Biochemist: The target is archease from an Ignavibacteria bacterium, possibly just one domain of it: MTYKFLDHTADIGIEVIAPDLKQAFIEAIFGLLELIFNKSFKEFDIKNGFEILEIESNDLESLFVDTLNEILFLIDSRKIIPLKPEIIVMSNNTLKLKYNPMNFDYSKFPVQLYVKAVTYHQLEINQSNELTTIKFYLDI

The starting design is a 72-residue minibinder: QESRRALRRAVDRDYDESRQLIRRLLDEARERFFSDGEEGLEEYAEFRRAAYKGFNPFVKRMERKLRRLESQ

The predicted pose of the binder on its target:
Amino acid sequence: MTYKFLDHTADIGIEVIAPDLKQAFIEAIFGLLELIFNKSFKEFDIKNGFEILEIESNDLESLFVDTLNEILFLIDSRKIIPLKPEIIVMSNNTLKLKYNPMNFDYSKFPVQLYVKAVTYHQLEINQSNELTTIKFYLDI
Amino acid sequence: QESRRALRRAVDRDYDESRQLIRRLLDEARERFFSDGEEGLEEYAEFRRAAYKGFNPFVKRMERKLRRLESQ
């Protein structure tokens, strides 16, 4: 008698590589947006107005997961794409993210991949003097 | 080394099983909330956020325990 459990294939991973932690977080935001919309928002401009997202968490991993899940919430609940994201304050437990909110609707920006959440599953954040890498997985 | 790989597989299986349950709950909720129109969409997003707020600390604890054991 035997049986086995098969892994479901609804996980998608993103690996970002950047010179430091701030830029790695920013790259992760751009990677998430591109996965959702199949479009890069790095060159998108918006004229006026900005918002600040403030996050306090228990550690660096929580800070990353909480930040990315708040980006998802902006998209899903407020129908906002956060353009020109910039981290203006950062520690291992806090950050302030400035962004230019672009209101959108799904007819103009169709969702190509529905992401339910960023999770801690196999989350890795590695920092060196010259490089920061983040590997993270999305529940879809 | 073999016991560590078995532990990783068990953690990954529990993660996948719990994720499947959350998906079923979210699919049922989506049908109910979307029948209420535009307000239902926002309520669904809040419900989904709440579900993962409960799930993610569990996943974090499992991942930290596994990493501790792998470093020993």

How does it sit on the target?

Structural biologist: It uses two helices. The first brings Tyr15 to the target's Thr119 and His121, and Arg19 and Arg23 to the target's Asp139. The second runs from the target's helical face around Phe73, over the strand bearing Lys116, to the loop containing Tyr120. All the structures and outcomes here are computed, with binding judged from models of the complex rather than measured.

Biochemist: Take Arg49→His in the binder's second helix. The arginine forms a salt bridge with the target's Glu70 and rests on Phe73. Would this mutant be preferred over the starting design, our baseline?

Structural biologist: No, neither is predicted to bind better, so Arg49 stays. Histidine hydrogen-bonds to Glu70 and lies against the target's Asn69 and Phe73. A polar ring apparently makes up for the lost salt bridge.

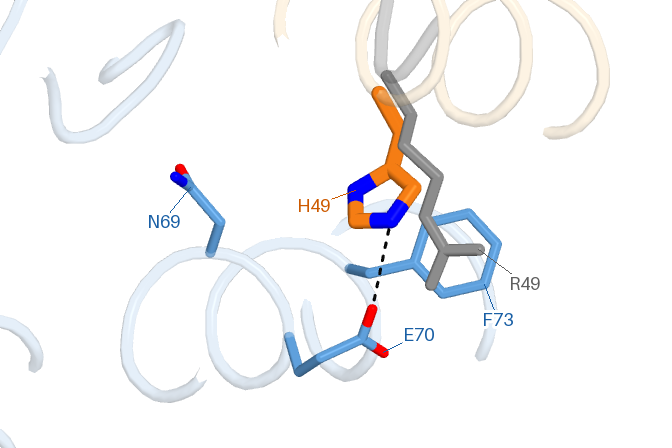
Arg49→His beside Asn69, Glu70 and Phe73, with the old side chain gray, the new one orange and target residues blue. In every panel, a dashed line is a polar contact in that particular model; only those that persist from model to model count as bonds in the text.

Biochemist: Next come Arg48→Lys and Tyr52→Ile together. Arg48 pairs with the target's Asp76 and hydrogen-bonds to Tyr114 and the Lys116 backbone. Tyr52 covers the target's Lys116, Ala117, Thr119 and Asp139, hydrogen-bonding to that aspartate. Is the binder now less effective?

Structural biologist: Yes, far less by prediction, and both are dropped. The model cannot place the binder reliably, so there are no new contacts to read. Either substitution could be responsible.

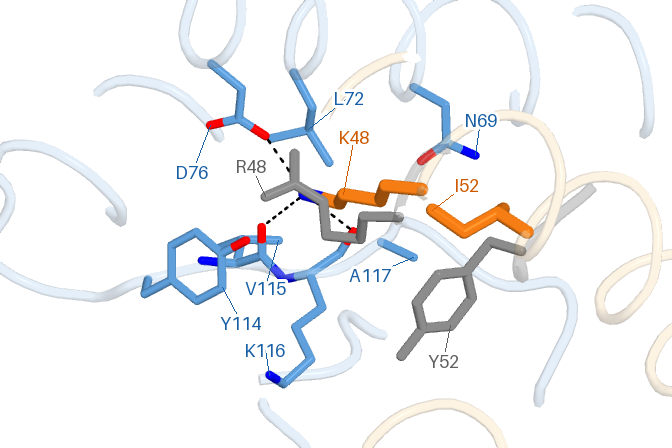
Arg48→Lys and Tyr52→Ile, with target residues including Asp76, Tyr114, Lys116 and Ala117.

Biochemist: Would Tyr52→Leu alone, at that same spot over the target's strand, leave binding any different?

Structural biologist: Yes, it is predicted to be much weaker, again without a trustworthy placement, so Tyr52 stays. Leucine is hydrophobic but lacks the broad ring and the hydroxyl that can reach the target's Asp139. The site probably needs one or both.

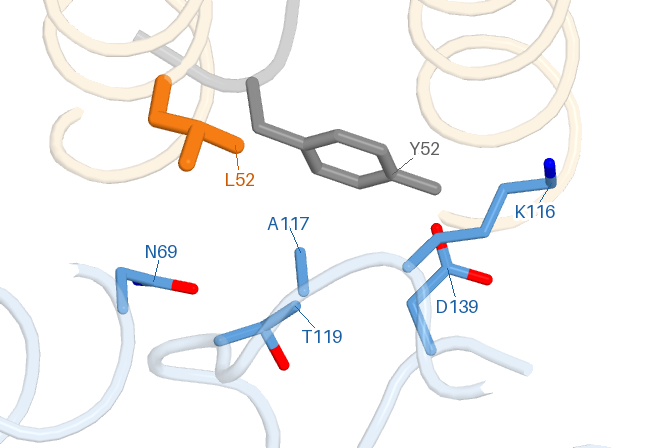
Tyr52→Leu near the target's Lys116, Ala117, Thr119 and Asp139.

Biochemist: In the first helix, Arg23 pairs with the target's Asp139 and hydrogen-bonds to the Ile140 backbone, while pressing against the positive Lys116. How should Arg23→His rank?

Structural biologist: Above the baseline in predicted binding, and it becomes the new one. His23 nestles against Lys116 and Asp139 and hydrogen-bonds to the aspartate. A mostly neutral ring plausibly suits this mixed-charge patch because it engages the acid without repelling the lysine.

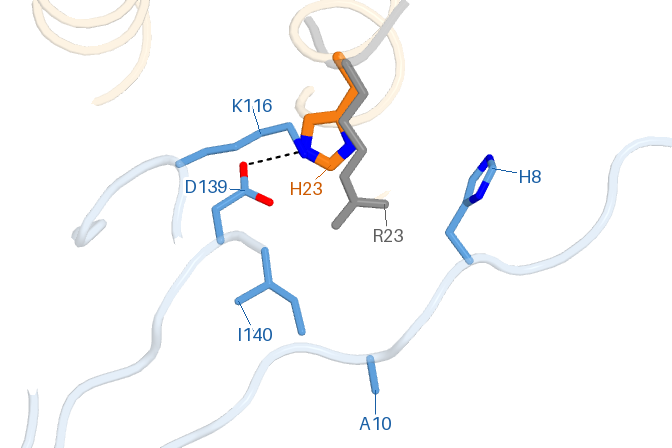
Arg23→His beside the target's Lys116, Asp139 and Ile140.

Biochemist: One turn away, Arg19 forms salt bridges with the target's Asp11 and Asp139. How would binding shift with Arg19→Lys?

Structural biologist: It is not expected to shift, so Arg19 remains. Lysine keeps the bridge to Asp11 and lies against the target's Thr9 and Asp139. Pairing with Asp11 may be enough.

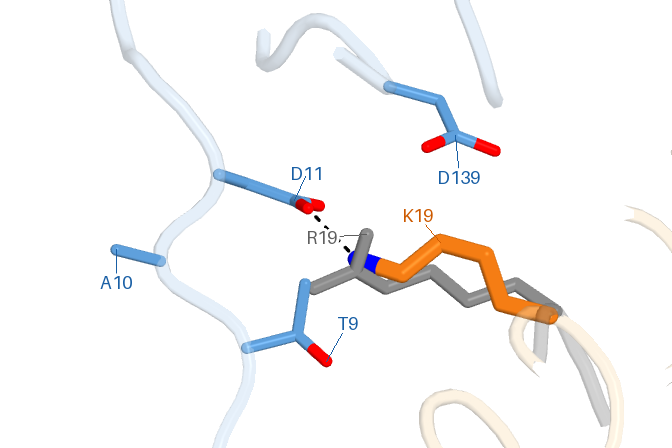
Arg19→Lys among the target's Thr9, Asp11 and Asp139.

Biochemist: Now Glu42→Ile, Glu46→Asp and Glu63→Gln together. Glu42 grazes the target's Ser77, Glu46 rests on Phe73, and Glu63 lies against His121 and hydrogen-bonds to the Gln122 backbone. Is this a weaker or stronger partner?

Structural biologist: Weaker, the prediction says, and none is kept. Each new residue makes the same contacts as the old one, so the contacts neither explain the loss nor single out a cause.

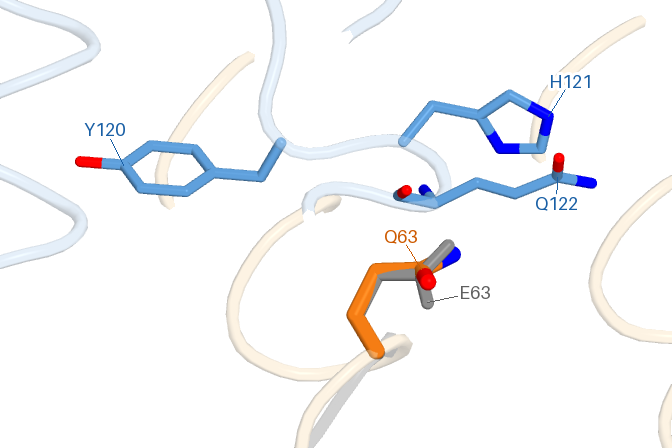
Glu63→Gln beside the target's Tyr120, His121 and Gln122.

Biochemist: What about Tyr44→Phe with Arg48→Tyr? Tyr44 only brushes the target's Tyr114, while Arg48 holds Asp76, Tyr114 and Lys116. Would this mutant be preferred?

Structural biologist: No, the baseline is predicted to bind far better and stands. The mutant finds no convincing position on the target. I suspect Tyr48, a bulky neutral ring that cannot form a salt bridge with Asp76, though the pair is not separated here.

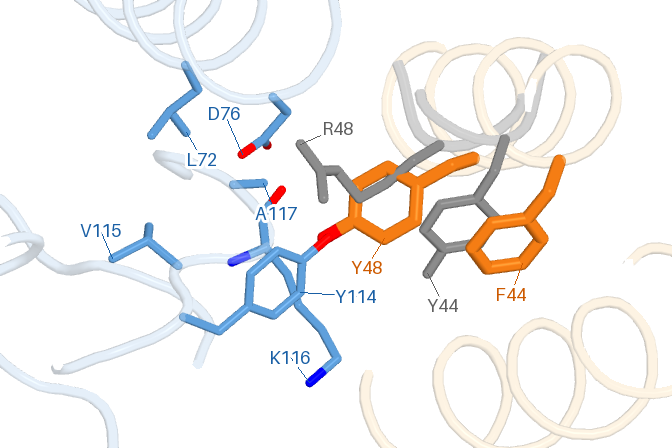
Arg48→Tyr and Tyr44→Phe, with target residues including Asp76, Tyr114 and Lys116.

Biochemist: Does Arg48→Lys by itself, facing those same target residues, make the binder less effective?

Structural biologist: No, it is predicted to be more effective, and Lys48 joins His23 in the baseline. It retains the Asp76 salt bridge, the Tyr114 hydrogen bond and contact with Lys116, but loses the backbone hydrogen bond. The binder's Asp16 also comes near the target's like-charged Asp11, so the contacts do not account for the gain. The result does suggest that Ile52 caused the trouble in the earlier pair.

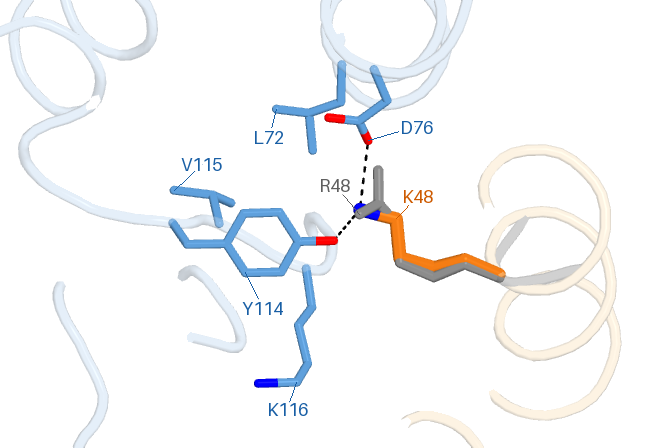
Arg48→Lys beside the target's Asp76, Tyr114 and Lys116.

Biochemist: Now Tyr44→Phe with Arg64→Gln. Tyr44 still just skims the target's Tyr114, and Arg64 forms a salt bridge with Asp59. Would binding be any different?

Structural biologist: Yes, it is modelled as stronger, and both are carried forward. Phe44 skims Tyr114 as before, and Gln64 hardly reaches Asp59. That salt bridge seems dispensable, but the contacts give no reason for the improvement, and neither substitution can claim it alone.

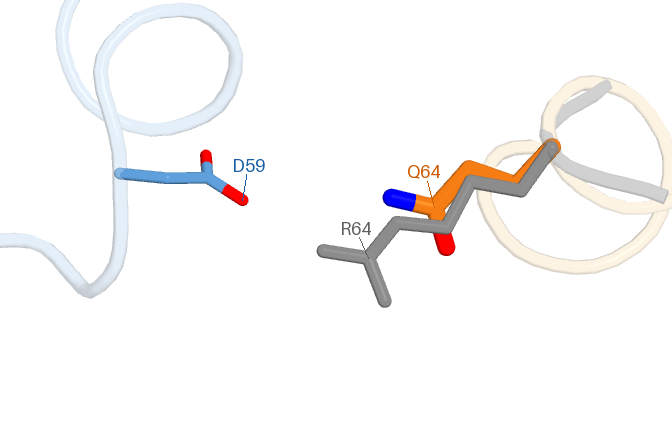
Arg64→Gln near the target's Asp59.

Biochemist: The binder's Ala45 sits against the target's Phe73, Asp76 and Ser77. Where should Ala45→Ser rank?

Structural biologist: Below the baseline in predicted binding, so it is discarded. Serine touches Phe73 and Ser77 but no longer Asp76. Its hydroxyl probably gives up water in this snug spot without gaining a hydrogen bond to the target.

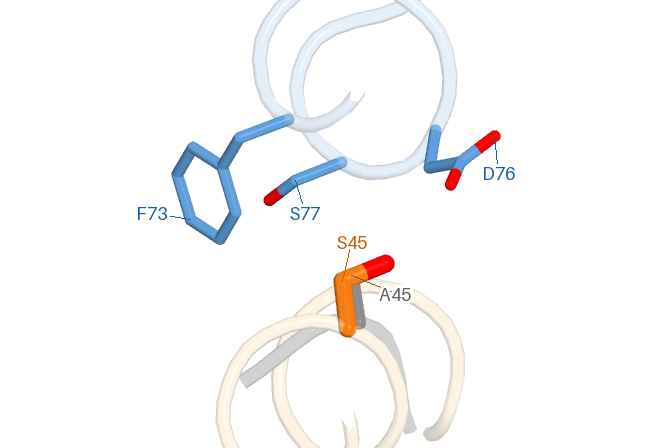
Ala45→Ser against the target's Phe73, Asp76 and Ser77.

Biochemist: How would binding shift if that same alanine, against the target's helix, underwent Ala45→Glu?

Structural biologist: It is predicted to weaken, so Ala45 stays. Glutamate keeps the alanine's neighbours but brings a negative charge close to the target's Asp76. Together with the serine result, that suggests a preference for something small and nonpolar.

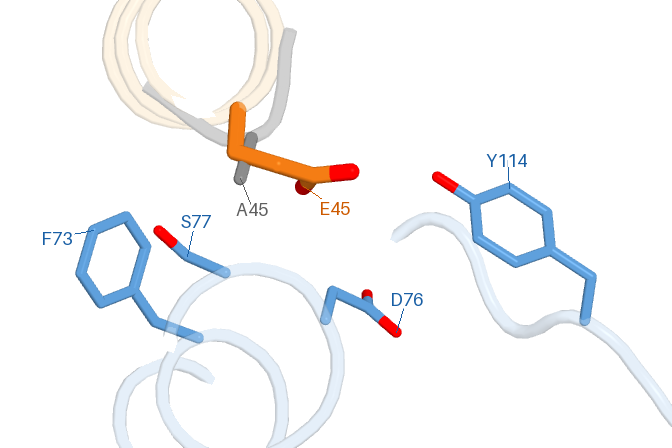
Ala45→Glu near the target's Phe73, Asp76 and Ser77.

Biochemist: Consider Glu46→Ile, Tyr52→Ala and Val59→Ile. Glu46 rests on the target's Phe73, Tyr52 spans Lys116 through to Asp139, and Val59 meets Tyr120 and His121. Weaker or stronger?

Structural biologist: Much weaker, according to the prediction, and the baseline holds. Both isoleucines keep their predecessors' contacts, but Ala52 only grazes the target's Ala117. The binder's Tyr15 trades its hydrogen bond to the target's Thr119 for one to Asp11, and Ala45 loses the target's Phe73. Given the leucine result, removing the tyrosine is the likeliest cause, although it is not isolated here.

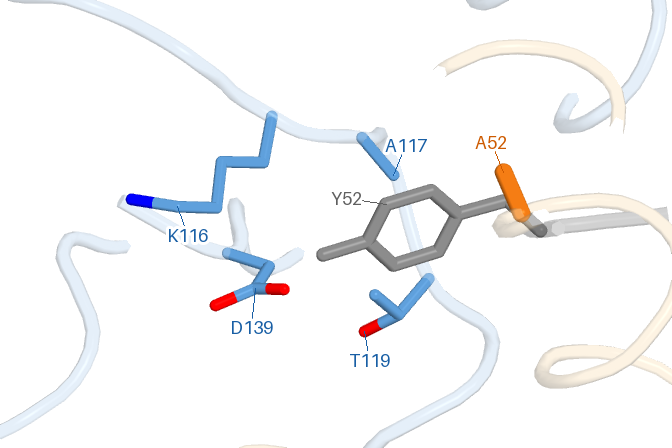
Tyr52→Ala near the target's Lys116, Ala117, Thr119 and Asp139.

Biochemist: On the present baseline, Arg19 still bridges the target's Asp11 and Asp139. Would Arg19→Lys be preferred here?

Structural biologist: No, the two are predicted to bind about equally, and arginine stays. Lysine pairs with Asp11 and merely touches Asp139. The binder's Tyr15 and Asn56 gain hydrogen bonds to the target's Asp11 and Tyr120 backbone, respectively, which may offset the lost bridge.

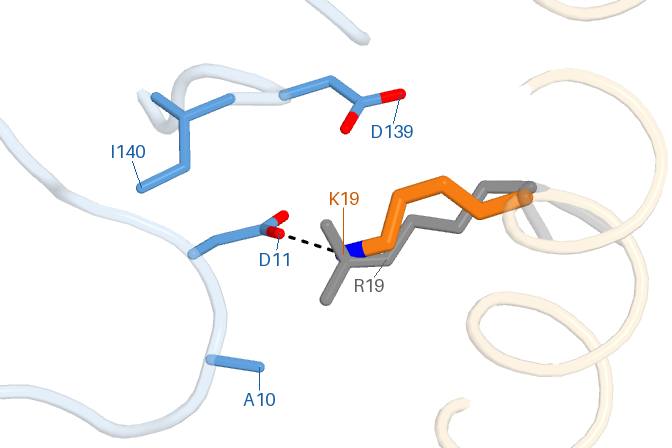
Arg19→Lys beside the target's Asp11, Asp139 and Ile140.

Biochemist: The binder's Glu63 lies on the target's His121 and hydrogen-bonds to the Gln122 backbone. Does Glu63→Tyr make the binder less effective?

Structural biologist: Yes, far less in the prediction, so it is not adopted. Tyrosine touches and hydrogen-bonds to His121, but the backbone bond is gone. Although the binder's Asp12 gains a hydrogen bond to Gln122, its Arg8, Tyr15 and Leu26 lose their packing against the target's Gln122, Thr119 and Lys116, respectively. The large ring may disturb how the first helix sits.

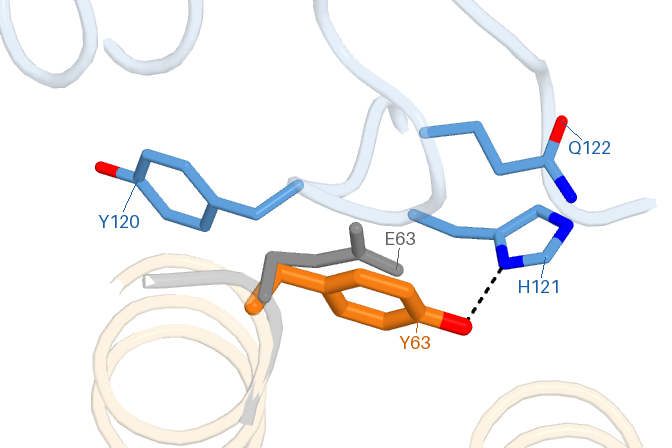
Glu63→Tyr beside the target's Tyr120, His121 and Gln122.

Biochemist: Suppose we combine Arg19→Lys and Arg49→His. Arg19 pairs with the target's Asp11 and Asp139, and Arg49 pairs with Glu70 while touching Phe73. Any difference?

Structural biologist: Essentially none is predicted, and the baseline is unchanged. Lys19 keeps the Asp11 bridge, while His49 hydrogen-bonds to Glu70 and rests on Phe73. Each arginine seems replaceable by a residue that still engages an acid.

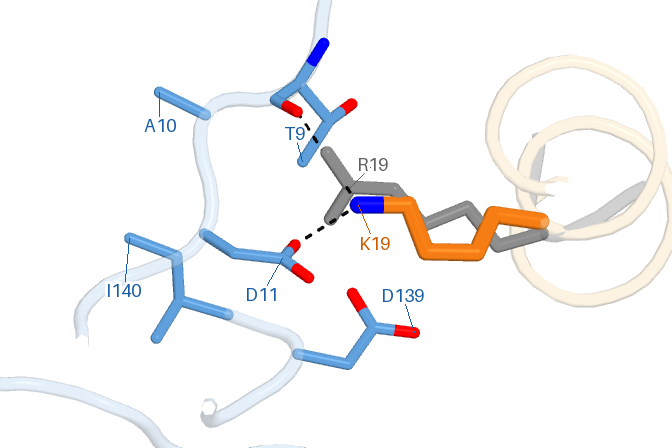
Arg19→Lys among the target's Thr9, Asp11 and Asp139.

Biochemist: Now Leu41→Ile, Arg49→His and Pro57→Ala. Leu41 brushes the target's Asp76 and Lys79, Arg49 meets Glu70 and Phe73, and Pro57 has no consistent target contact. How should this mutant rank?

Structural biologist: Above the baseline in predicted binding, and all three are kept. Ile41 stays peripheral, His49 again engages Glu70 and Phe73, and Ala57 makes no lasting contact. The binder's Tyr15 and Asn56 add hydrogen bonds to the target's Asp11 and Tyr120 backbone, while Lys48 loses contact with the target's Lys116. Removing a proline could steady the second helix, but no substitution here can be credited individually.

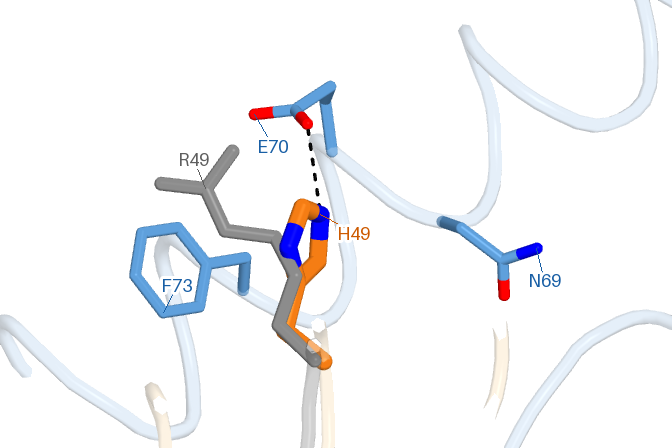
Arg49→His beside the target's Asn69, Glu70 and Phe73.

Biochemist: With those in place, and Arg19 still bridging the target's Asp11 and Asp139, how would binding shift with Arg19→Lys?

Structural biologist: The prediction is no real shift, so Arg19 remains. Lysine pairs with Asp11, touches the target's Thr9 and Asp139, and hydrogen-bonds to the Thr9 backbone. Either positive side chain seems to suit this acidic patch.

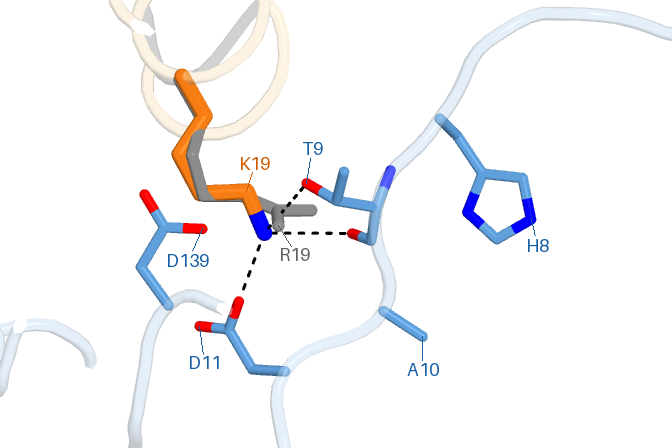
Arg19→Lys near the target's Thr9, Asp11 and Asp139.

Biochemist: Which design is best overall?

Structural biologist: The one carrying Arg23→His, Leu41→Ile, Tyr44→Phe, Arg48→Lys, Arg49→His, Pro57→Ala and Arg64→Gln. It is predicted to bind far better than the start, with a confidently modelled interface. Its sequence is: QESRRALRRAVDRDYDESRQLIHRLLDEARERFFSDGEEGIEEFAEFKHAAYKGFNAFVKRMEQKLRRLESQ

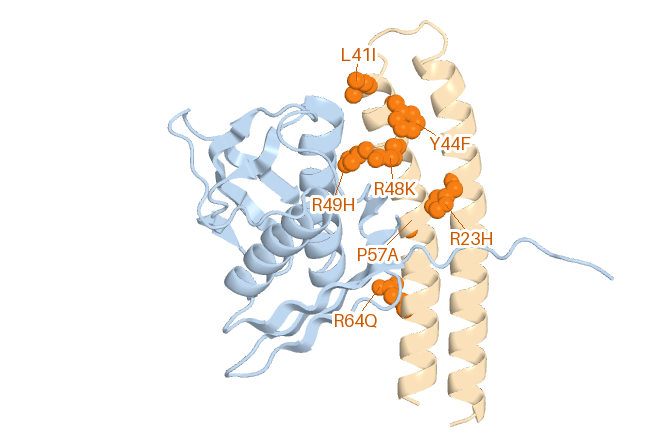
The whole final complex, with the target pale blue, the binder pale orange and side chains that differ from the start as orange spheres.

Biochemist: So what does this target want from a binder?

Structural biologist: The predictions favor tyrosine at binder position 52, covering the target's Lys116 and Ala117 and hydrogen-bonding to Asp139. They favor a positive charge at 48 facing the target's Asp76, with lysine ahead of arginine, and histidine over arginine at 23, beside the target's Lys116. Alanine suits position 45, and glutamate suits 63 against the target's His121 and Gln122. Position 19 accepts arginine or lysine, and 49 arginine or histidine. The binder's Tyr15, Asn56, Val59 and Lys60 also hold the target's loop around Tyr120, though none is varied alone.

The predictions argue against aliphatic residues at 52, serine or glutamate at 45, and tyrosine at 63 and probably at 48. They also give no reason to pursue every salt bridge, since the best design gives up those at 23, 49 and 64.